Engineer: Which surface of the Hoeflea conjugal transfer protein TrbH does this 86-residue minibinder cover?

Target: MTQSAVTAELSTEAASSIAADMVEQLAEHIGPGSTTIALRGNDIVFGPALETSLREKGYAVVTDQATTQAAVEPLAYSIDPFADGVLARISTLKVELTRMYTLGTTGTTGAVPASPLSVMQRRSADRS

Starting binder: HLSLKEKLIIFAFENYAKLMSYLDDFPEEDREKIKEFFEKLVKGAKEAPKSDDDKLKKIYSDTLDFIKEFKKKHGGDLDKYFKPLN

A model of the two together, with the target as the first chain:
């Protein structure tokens, strides 16, 4: 399981913008209707922003200690400085989404996508 | 459908992210040079005109050379994590 990490400083506006965009993209790969997300990580800015965006999109979200619930999809995130902005990544068991963002300088836009979305389908581990 | 420019940008940051997670055992100086290489590559790809196929192809070729030199220097099975654009 990939650990979540945020090594860039994010405003709440930037965190909300990135979270909203990533969740919109996630919904095209993992439908929200019957999926419970186990949100990994403890970043006090991006974690809540991502949780809010996930719930608004219709995902059930669990954020504390590991649960025994079936059909839980773990989700980890990372945001690192890269070029003139940040490289954001969301990892689940099924898909990994990656995108660059430019952080806003005006304060009215938190972050703006700065690359196409990378979608990597994750292969199921060998299951018997 | 992605343009060559868009493919190069994704190629660059995907390879950066994978190499960095694979390179935890490498000196920090090498990690910094890798980051600088891919940041410069993304900047060059973004600045290249859409009609300048030769510049975009050179950027792609330089990236493949960097990855090839990296694989030779450090060994391992890195080619399962990289796909060429063509």
């Amino acid at each position: 399981m990939t650990q979540s990490a945020v090594t860039a400083e994010l405003s709440t506006e930037a965190a909300s913008s990135i979270a909203a965009d990533m969740v919109e993209q996630l919904a095209e790969h993992i439908g929200p209707g019957s999926t419970t997300i186990a949100l990994r990580g403890n970043d006090i800015v991006f974690g809540p922003a991502l949780e809010t965006s996930l719930r608004e999109k219709g995902y059930a979200v669990v954020t504390d200690q590991a649960t025994t619930q079936a059909a839980v999809e773990p989700l980890a995130y990372s945001i690192d400085p890269f070029a003139d902005g940040v490289l954001a990544r969301i990892s689940t068991l099924k898909v990994e989404l990656t995108r660059m963002y430019t952080l806003g300088t005006t304060g009215t836009t938190g972050a703006v996508p700065a690359s196409p979305l990378s979608v990597m389908q994750r292969r199921s581990a060998d299951r018997s | 459908h992605l343009s060559l420019k868009e493919k190069l940008i994704i190629f660059a940051f995907e390879n950066y992210a994978k190499l960095m997670s694979y390179l935890d055992d490498f000196p920090e100086e090498d990690r910094e040079k890798i980051k600088e290489f891919f940041e410069k590559l993304v900047k060059g790809a973004k600045e290249a005109p859409k009609s300048d196929d030769d510049k975009l192809k050179k950027i792609y070729s330089d990236t493949l050379d960097f990855i090839k030199e990296f694989k030779k220097k450090h060994g391992g099975d890195l080619d399962k994590y990289f796909k060429p654009l063509n």

Analyst: A patch of strands and loops. Binder helix 1 lies across target L87, M100 and P116 to M120, while helix 2 meets the target's F82–A83 loop. All structures and binding effects here are computed, not measured.

Engineer: Does the binder substitution E39D strengthen, weaken or preserve binding?

Analyst: Weakens it greatly, by this estimate. E39, on helix 2, touches target F82 and A83 and hydrogen-bonds to the A83 backbone. With aspartate, no reliable pose emerges. Its shorter reach may leave a charge poorly placed against that loop.

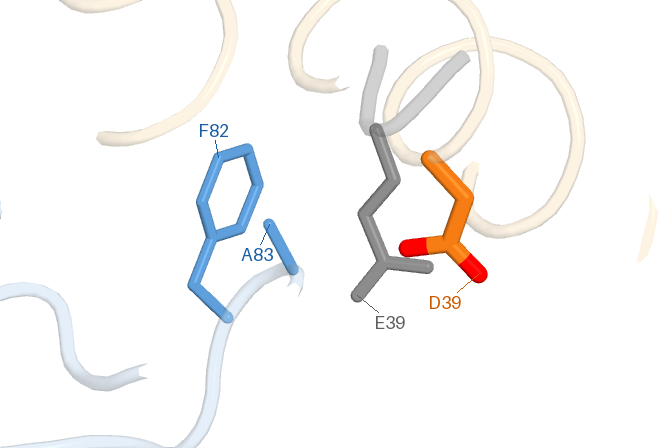
E39D overlaid on the earlier pose near target F82 and A83, with the old side chain gray, the new one orange and target residues blue. Here and below, any dashes link polar atoms that lie close in one sampled model; the description keeps to bonds found in a majority of the models.

Engineer: Does F13L/K18M/Y60K lose affinity?

Analyst: No, it gains predicted affinity and becomes the baseline. On helix 1, F13 touched target L87, T98, M100, S115 and S118; the smaller leucine settles against target F82 and L87. M18 adds a nonpolar contact with target M120, while position 60, on helix 3, has no lasting contact either way. No single substitution can take the credit.

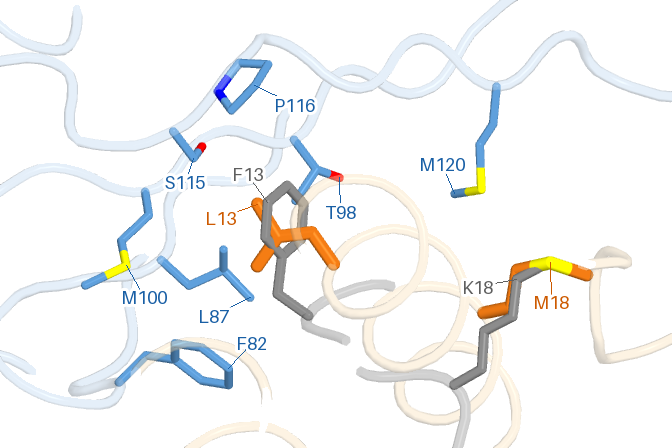
F13L and K18M near target F82, L87, M100 and M120.

Engineer: Can I order L13E without worrying about losing binding?

Analyst: No, predicted binding drops sharply. Glutamate hydrogen-bonds to target S115 and touches L87 and M100, but gives up target F82. Binder K46 trades its bond to the target A114 backbone for a salt bridge with target D84. Burying a charge among nonpolar residues probably costs more than these bonds repay.

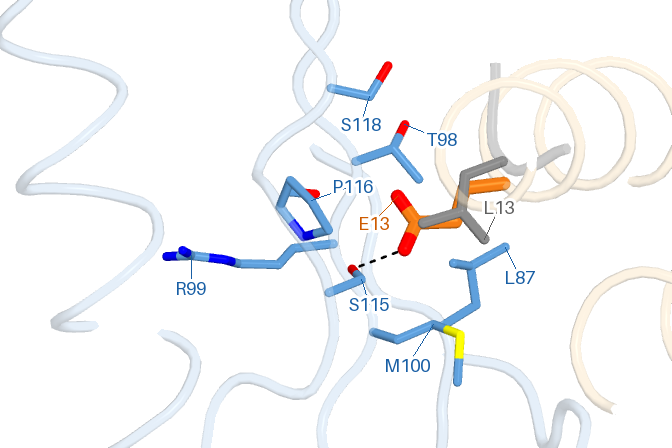
L13E beside target L87, M100 and S115.

Engineer: What is your best estimate for E6A?

Analyst: It roughly preserves predicted binding, so the baseline stays. E6, on helix 1, rests against target P116, which alanine only grazes, and binder M20 picks up target D80. The glutamate seems dispensable.

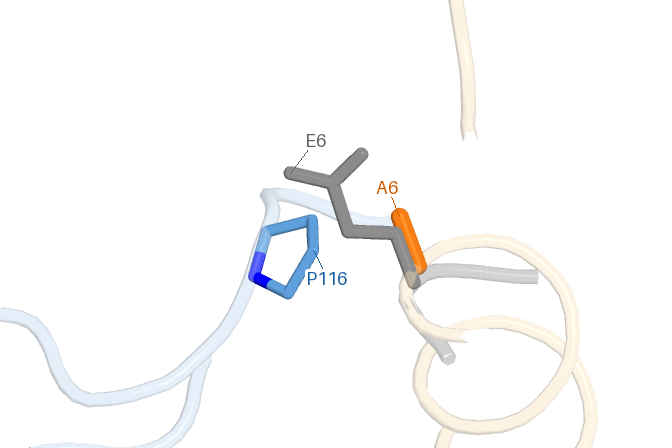
E6A beside target P116.

Engineer: Does A17V cost affinity?

Analyst: No, modelled affinity rises, and we carry it forward. A17, on helix 1, touched target R89 and bonded to it through its backbone. Valine loses that bond but touches both R89 and target M120, plausibly filling spare room. Binder F38 loses its contact with target F82.

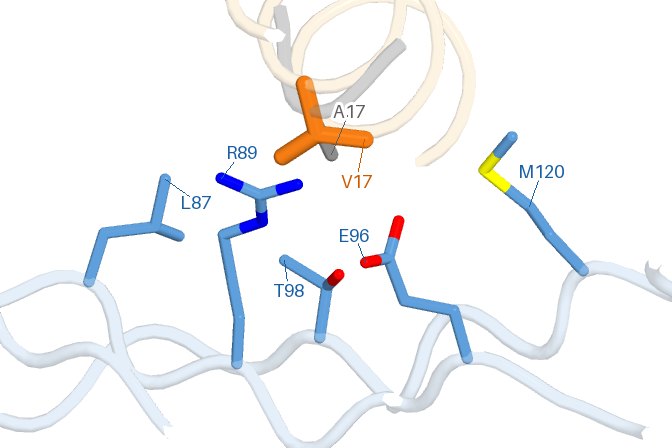
A17V near target R89 and M120.

Engineer: Is I34T safe to order?

Analyst: Yes, binding is expected to improve, and it joins the baseline. Neither residue at this helix 2 position keeps contact with the target, so contacts don't explain the gain.

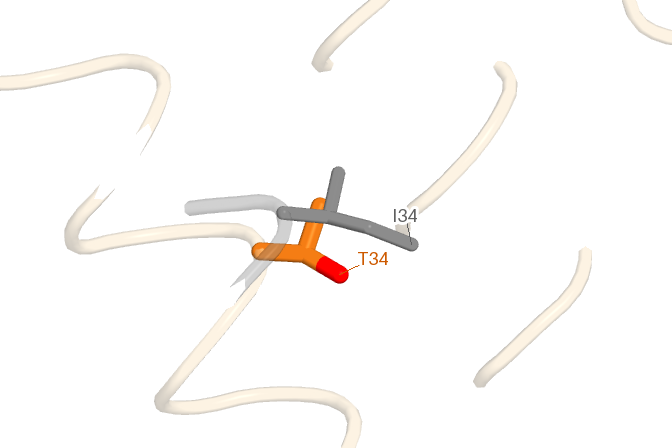
I34T, with no target residue close enough to draw.

Engineer: Which way does V17D/E39R/K46I move binding?

Analyst: Far down, by this estimate, with no dependable pose. It replaces the valine against target R89 and both helix 2 residues that bond to the target backbone at A83 and A114. Any of the three could be responsible.

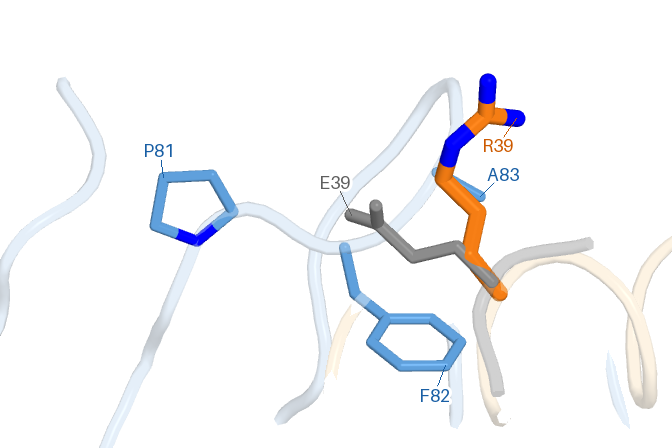
E39R overlaid on the earlier pose near target P81, F82 and A83.

Engineer: Is affinity lost with V42P?

Analyst: Yes, heavily, in the prediction. V42 leans on target F82, whereas proline only brushes target M100. Lacking a backbone NH, proline probably also distorts helix 2.

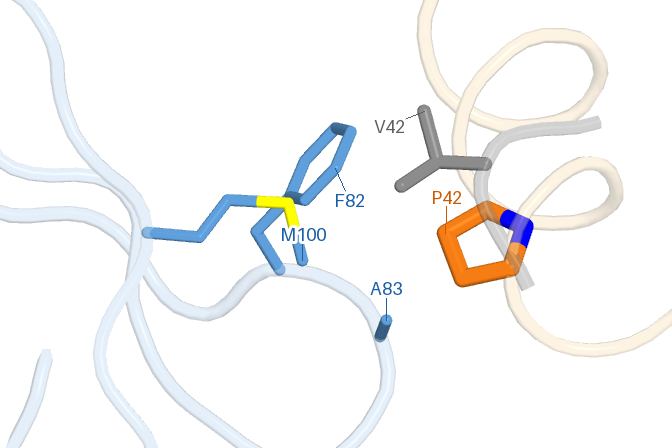
V42P near target F82, A83 and M100.

Engineer: Can I order F26Y without sacrificing binding?

Analyst: Yes, predicted binding improves, making this the baseline. Neither ring at this loop position holds a target contact, but the binder's C-terminal loop gains several. Binder D79 forms a salt bridge with target R123, binder Y81 pairs backbones with R123, and binder F82 meets target E96. The effect looks indirect, and its route is unclear.

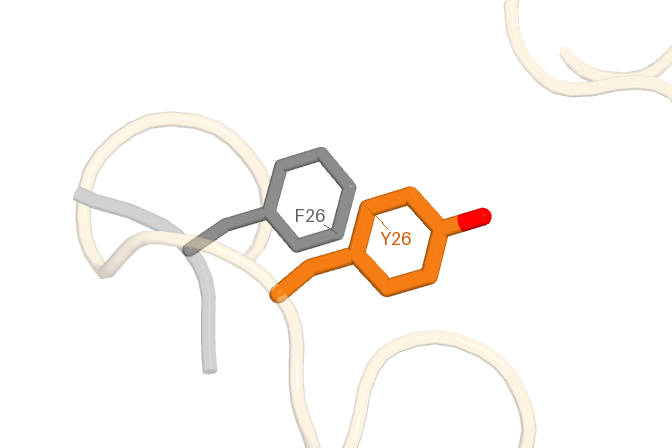
F26Y, with no target residue within drawing range.

Engineer: Does K80Y strengthen, weaken or preserve binding?

Analyst: Weakens it, by this estimate. In that C-terminal loop, lysine hardly reaches target R123. Tyrosine lies against it, and binder I10 gains target S118, but all three contacts from the previous step disappear. The ring may rearrange the loop.

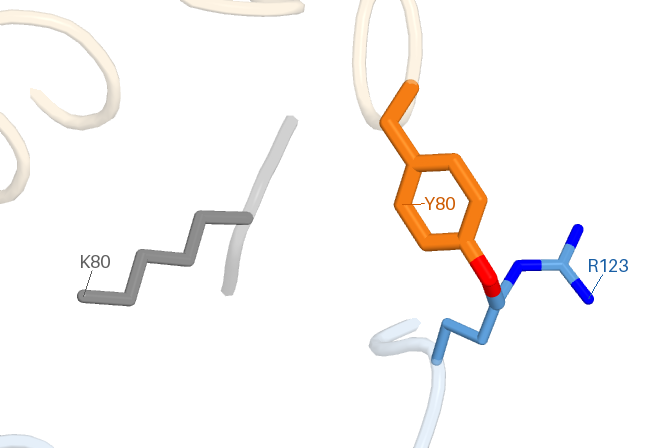
K80Y beside target R123, with the old binder overlaid on the new pose.

Engineer: Does E14P lose affinity?

Analyst: Yes, the predicted loss is large, with no credible pose. E14 hydrogen-bonds to target S118 and lies against M120. Proline cannot make that side-chain bond and likely kinks helix 1.

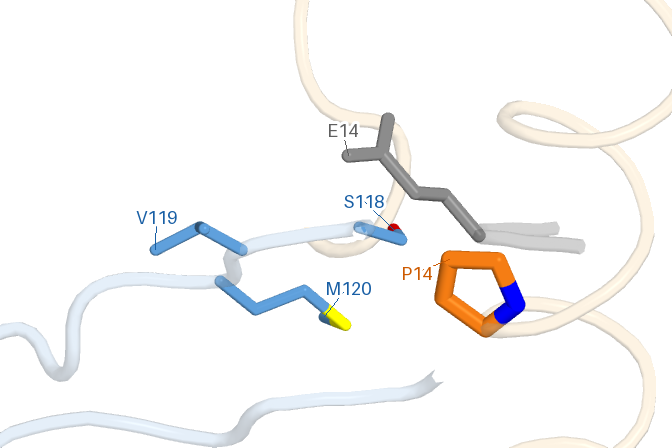
E14P near target S118, V119 and M120.

Engineer: Could I safely order E14Y/S21W/K83Q?

Analyst: No, expect much weaker binding. Y14 keeps target M120 but loses S118. On helix 1, S21 hydrogen-bonded to target R89; tryptophan instead touches target M1 and R122. In the C-terminal loop, K83 paired backbones with target Q121, while glutamine has no lasting contact. The contacts gained with F26Y also vanish. The bulky rings may crowd the interface, but the three effects can't be separated.

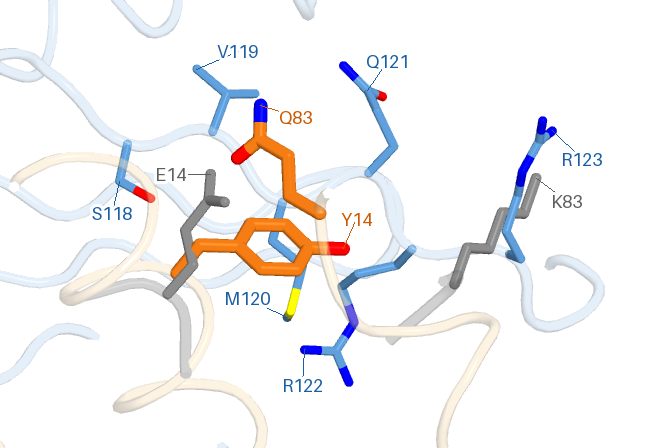
E14Y and K83Q along target S118 to R123.

Engineer: What do you estimate for binder F82E?

Analyst: Weaker predicted binding. The phenylalanine nestles among target E96, M120 and R122. Glutamate shifts to pair backbones with target Q121, a bond binder K83 loses, and both bonds to target R123 go. The ring probably anchors this loop.

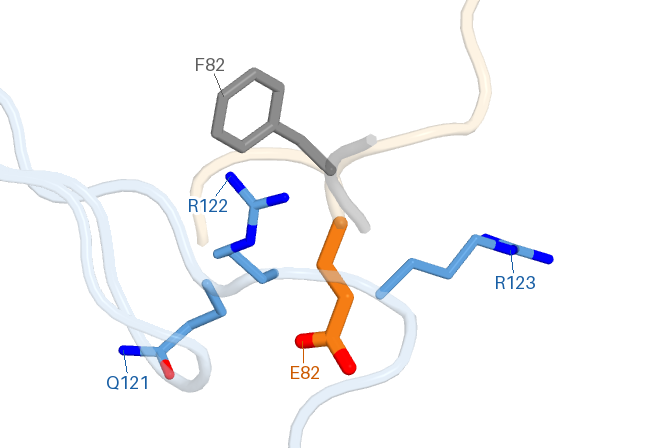
Binder F82E near target Q121, R122 and R123, with the old binder overlaid on the new pose.

Engineer: Does E14I/S21D/E39A give up affinity?

Analyst: Yes, computed affinity falls. I14 touches target S118 without a hydrogen bond and loses M120. D21 forms a salt bridge with target R89 but sits near the like-charged target E96. A39 keeps touching target F82 and A83, minus the backbone bond. The contacts gained with F26Y go too. Blame is uncertain, though a pose survives with alanine at 39, so a missing bond alone may not explain E39D.

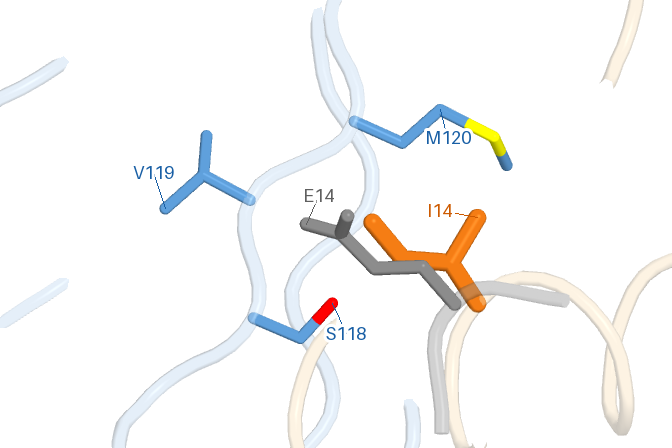
E14I near target S118, V119 and M120.

Engineer: Can I order Y16D and keep binding?

Analyst: No, predicted binding falls steeply, and no convincing pose remains. Y16, on helix 1, covers target F82 and L87. A small, charged aspartate is presumably a poor partner for those nonpolar side chains.

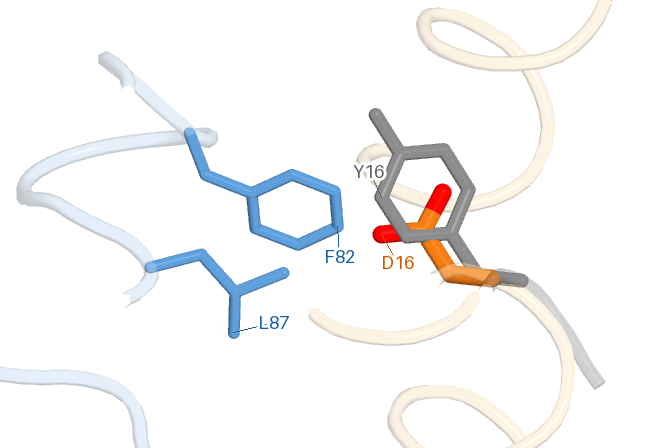
Y16D overlaid on the earlier pose near target F82 and L87.

Engineer: Does I10W/F38Q/D79R strengthen, weaken or preserve binding?

Analyst: Weakens it severely, by this estimate, leaving no trustworthy pose. I10, on helix 1, rests on target P116, where tryptophan may be too large. F38, on helix 2, only skims target F82 but might support the fold. D79R puts a positive charge in place of target R123's salt-bridge partner. Their individual shares are unknown.

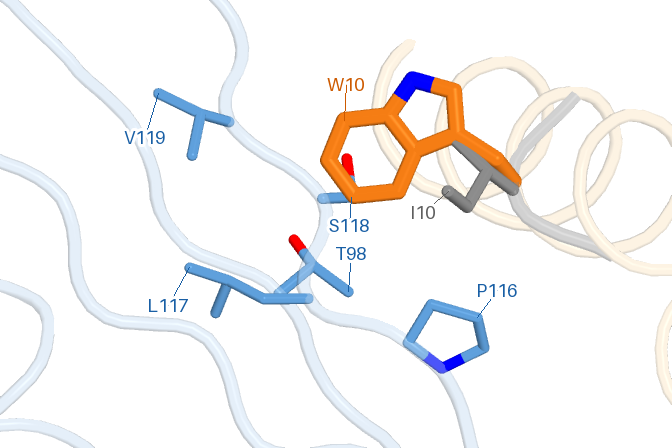
I10W overlaid on the earlier pose near target T98, P116 and S118.

Engineer: Does I10L lose affinity?

Analyst: No, predicted affinity is about the same, and the baseline stays. Leucine keeps target P116 and adds S118. Binder L2 replaces binder I9 against P116, and V17 reaches target T98. Either aliphatic side chain seems to fit.

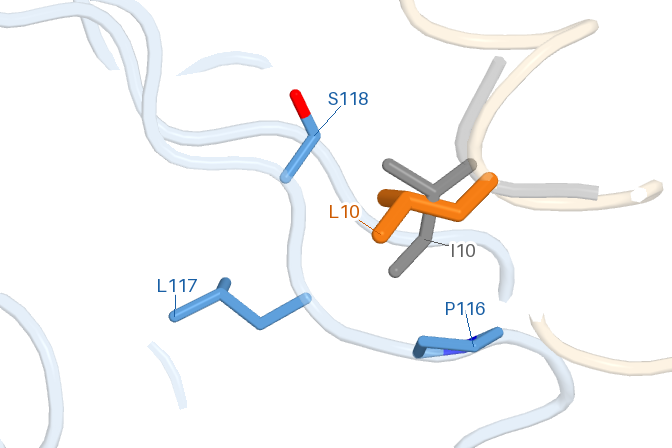
I10L near target P116, L117 and S118.

Engineer: Which design is best overall?

Analyst: The one from the F26Y step, carrying F13L/A17V/K18M/F26Y/I34T/Y60K. It is predicted to bind far better than the start, with a confidently modelled interface.

Final binder: HLSLKEKLIIFALENYVMLMSYLDDYPEEDREKTKEFFEKLVKGAKEAPKSDDDKLKKIKSDTLDFIKEFKKKHGGDLDKYFKPLN

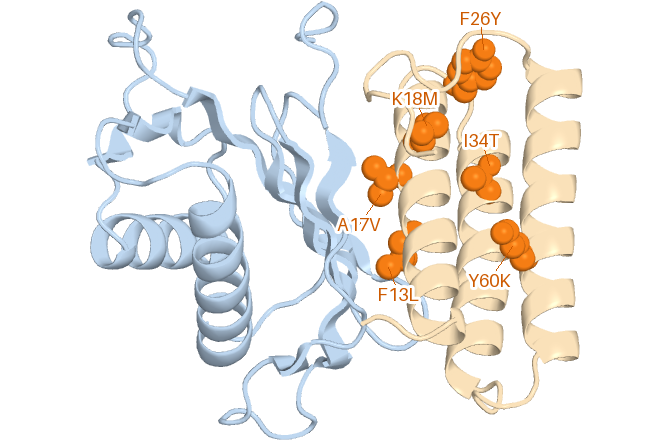
The final complex, with the target pale blue, the binder pale orange and side chains that differ from the start as orange spheres.

Engineer: What does this target want from a binder?

Analyst: The predictions favor a nonpolar center: binder L13, Y16 and V42 against target F82 and L87, V17 against target R89 and M120, and isoleucine or leucine at 10 against target P116. Around it, they favor keeping binder E39 bonded to the target A83 backbone. Binder E14, S21 and K46 bond to target S118, R89 and A114, though their worth is less cleanly isolated.

They also favor a C-terminal loop lying along target M120 to R123, with binder F82 as its aromatic anchor and D79 facing R123. Binder Y26 and T34 help without steady target contact. The predictions argue against acidic residues at binder 13, 16 and 82, aspartate at 39, tyrosine at 80, and proline in either interface helix.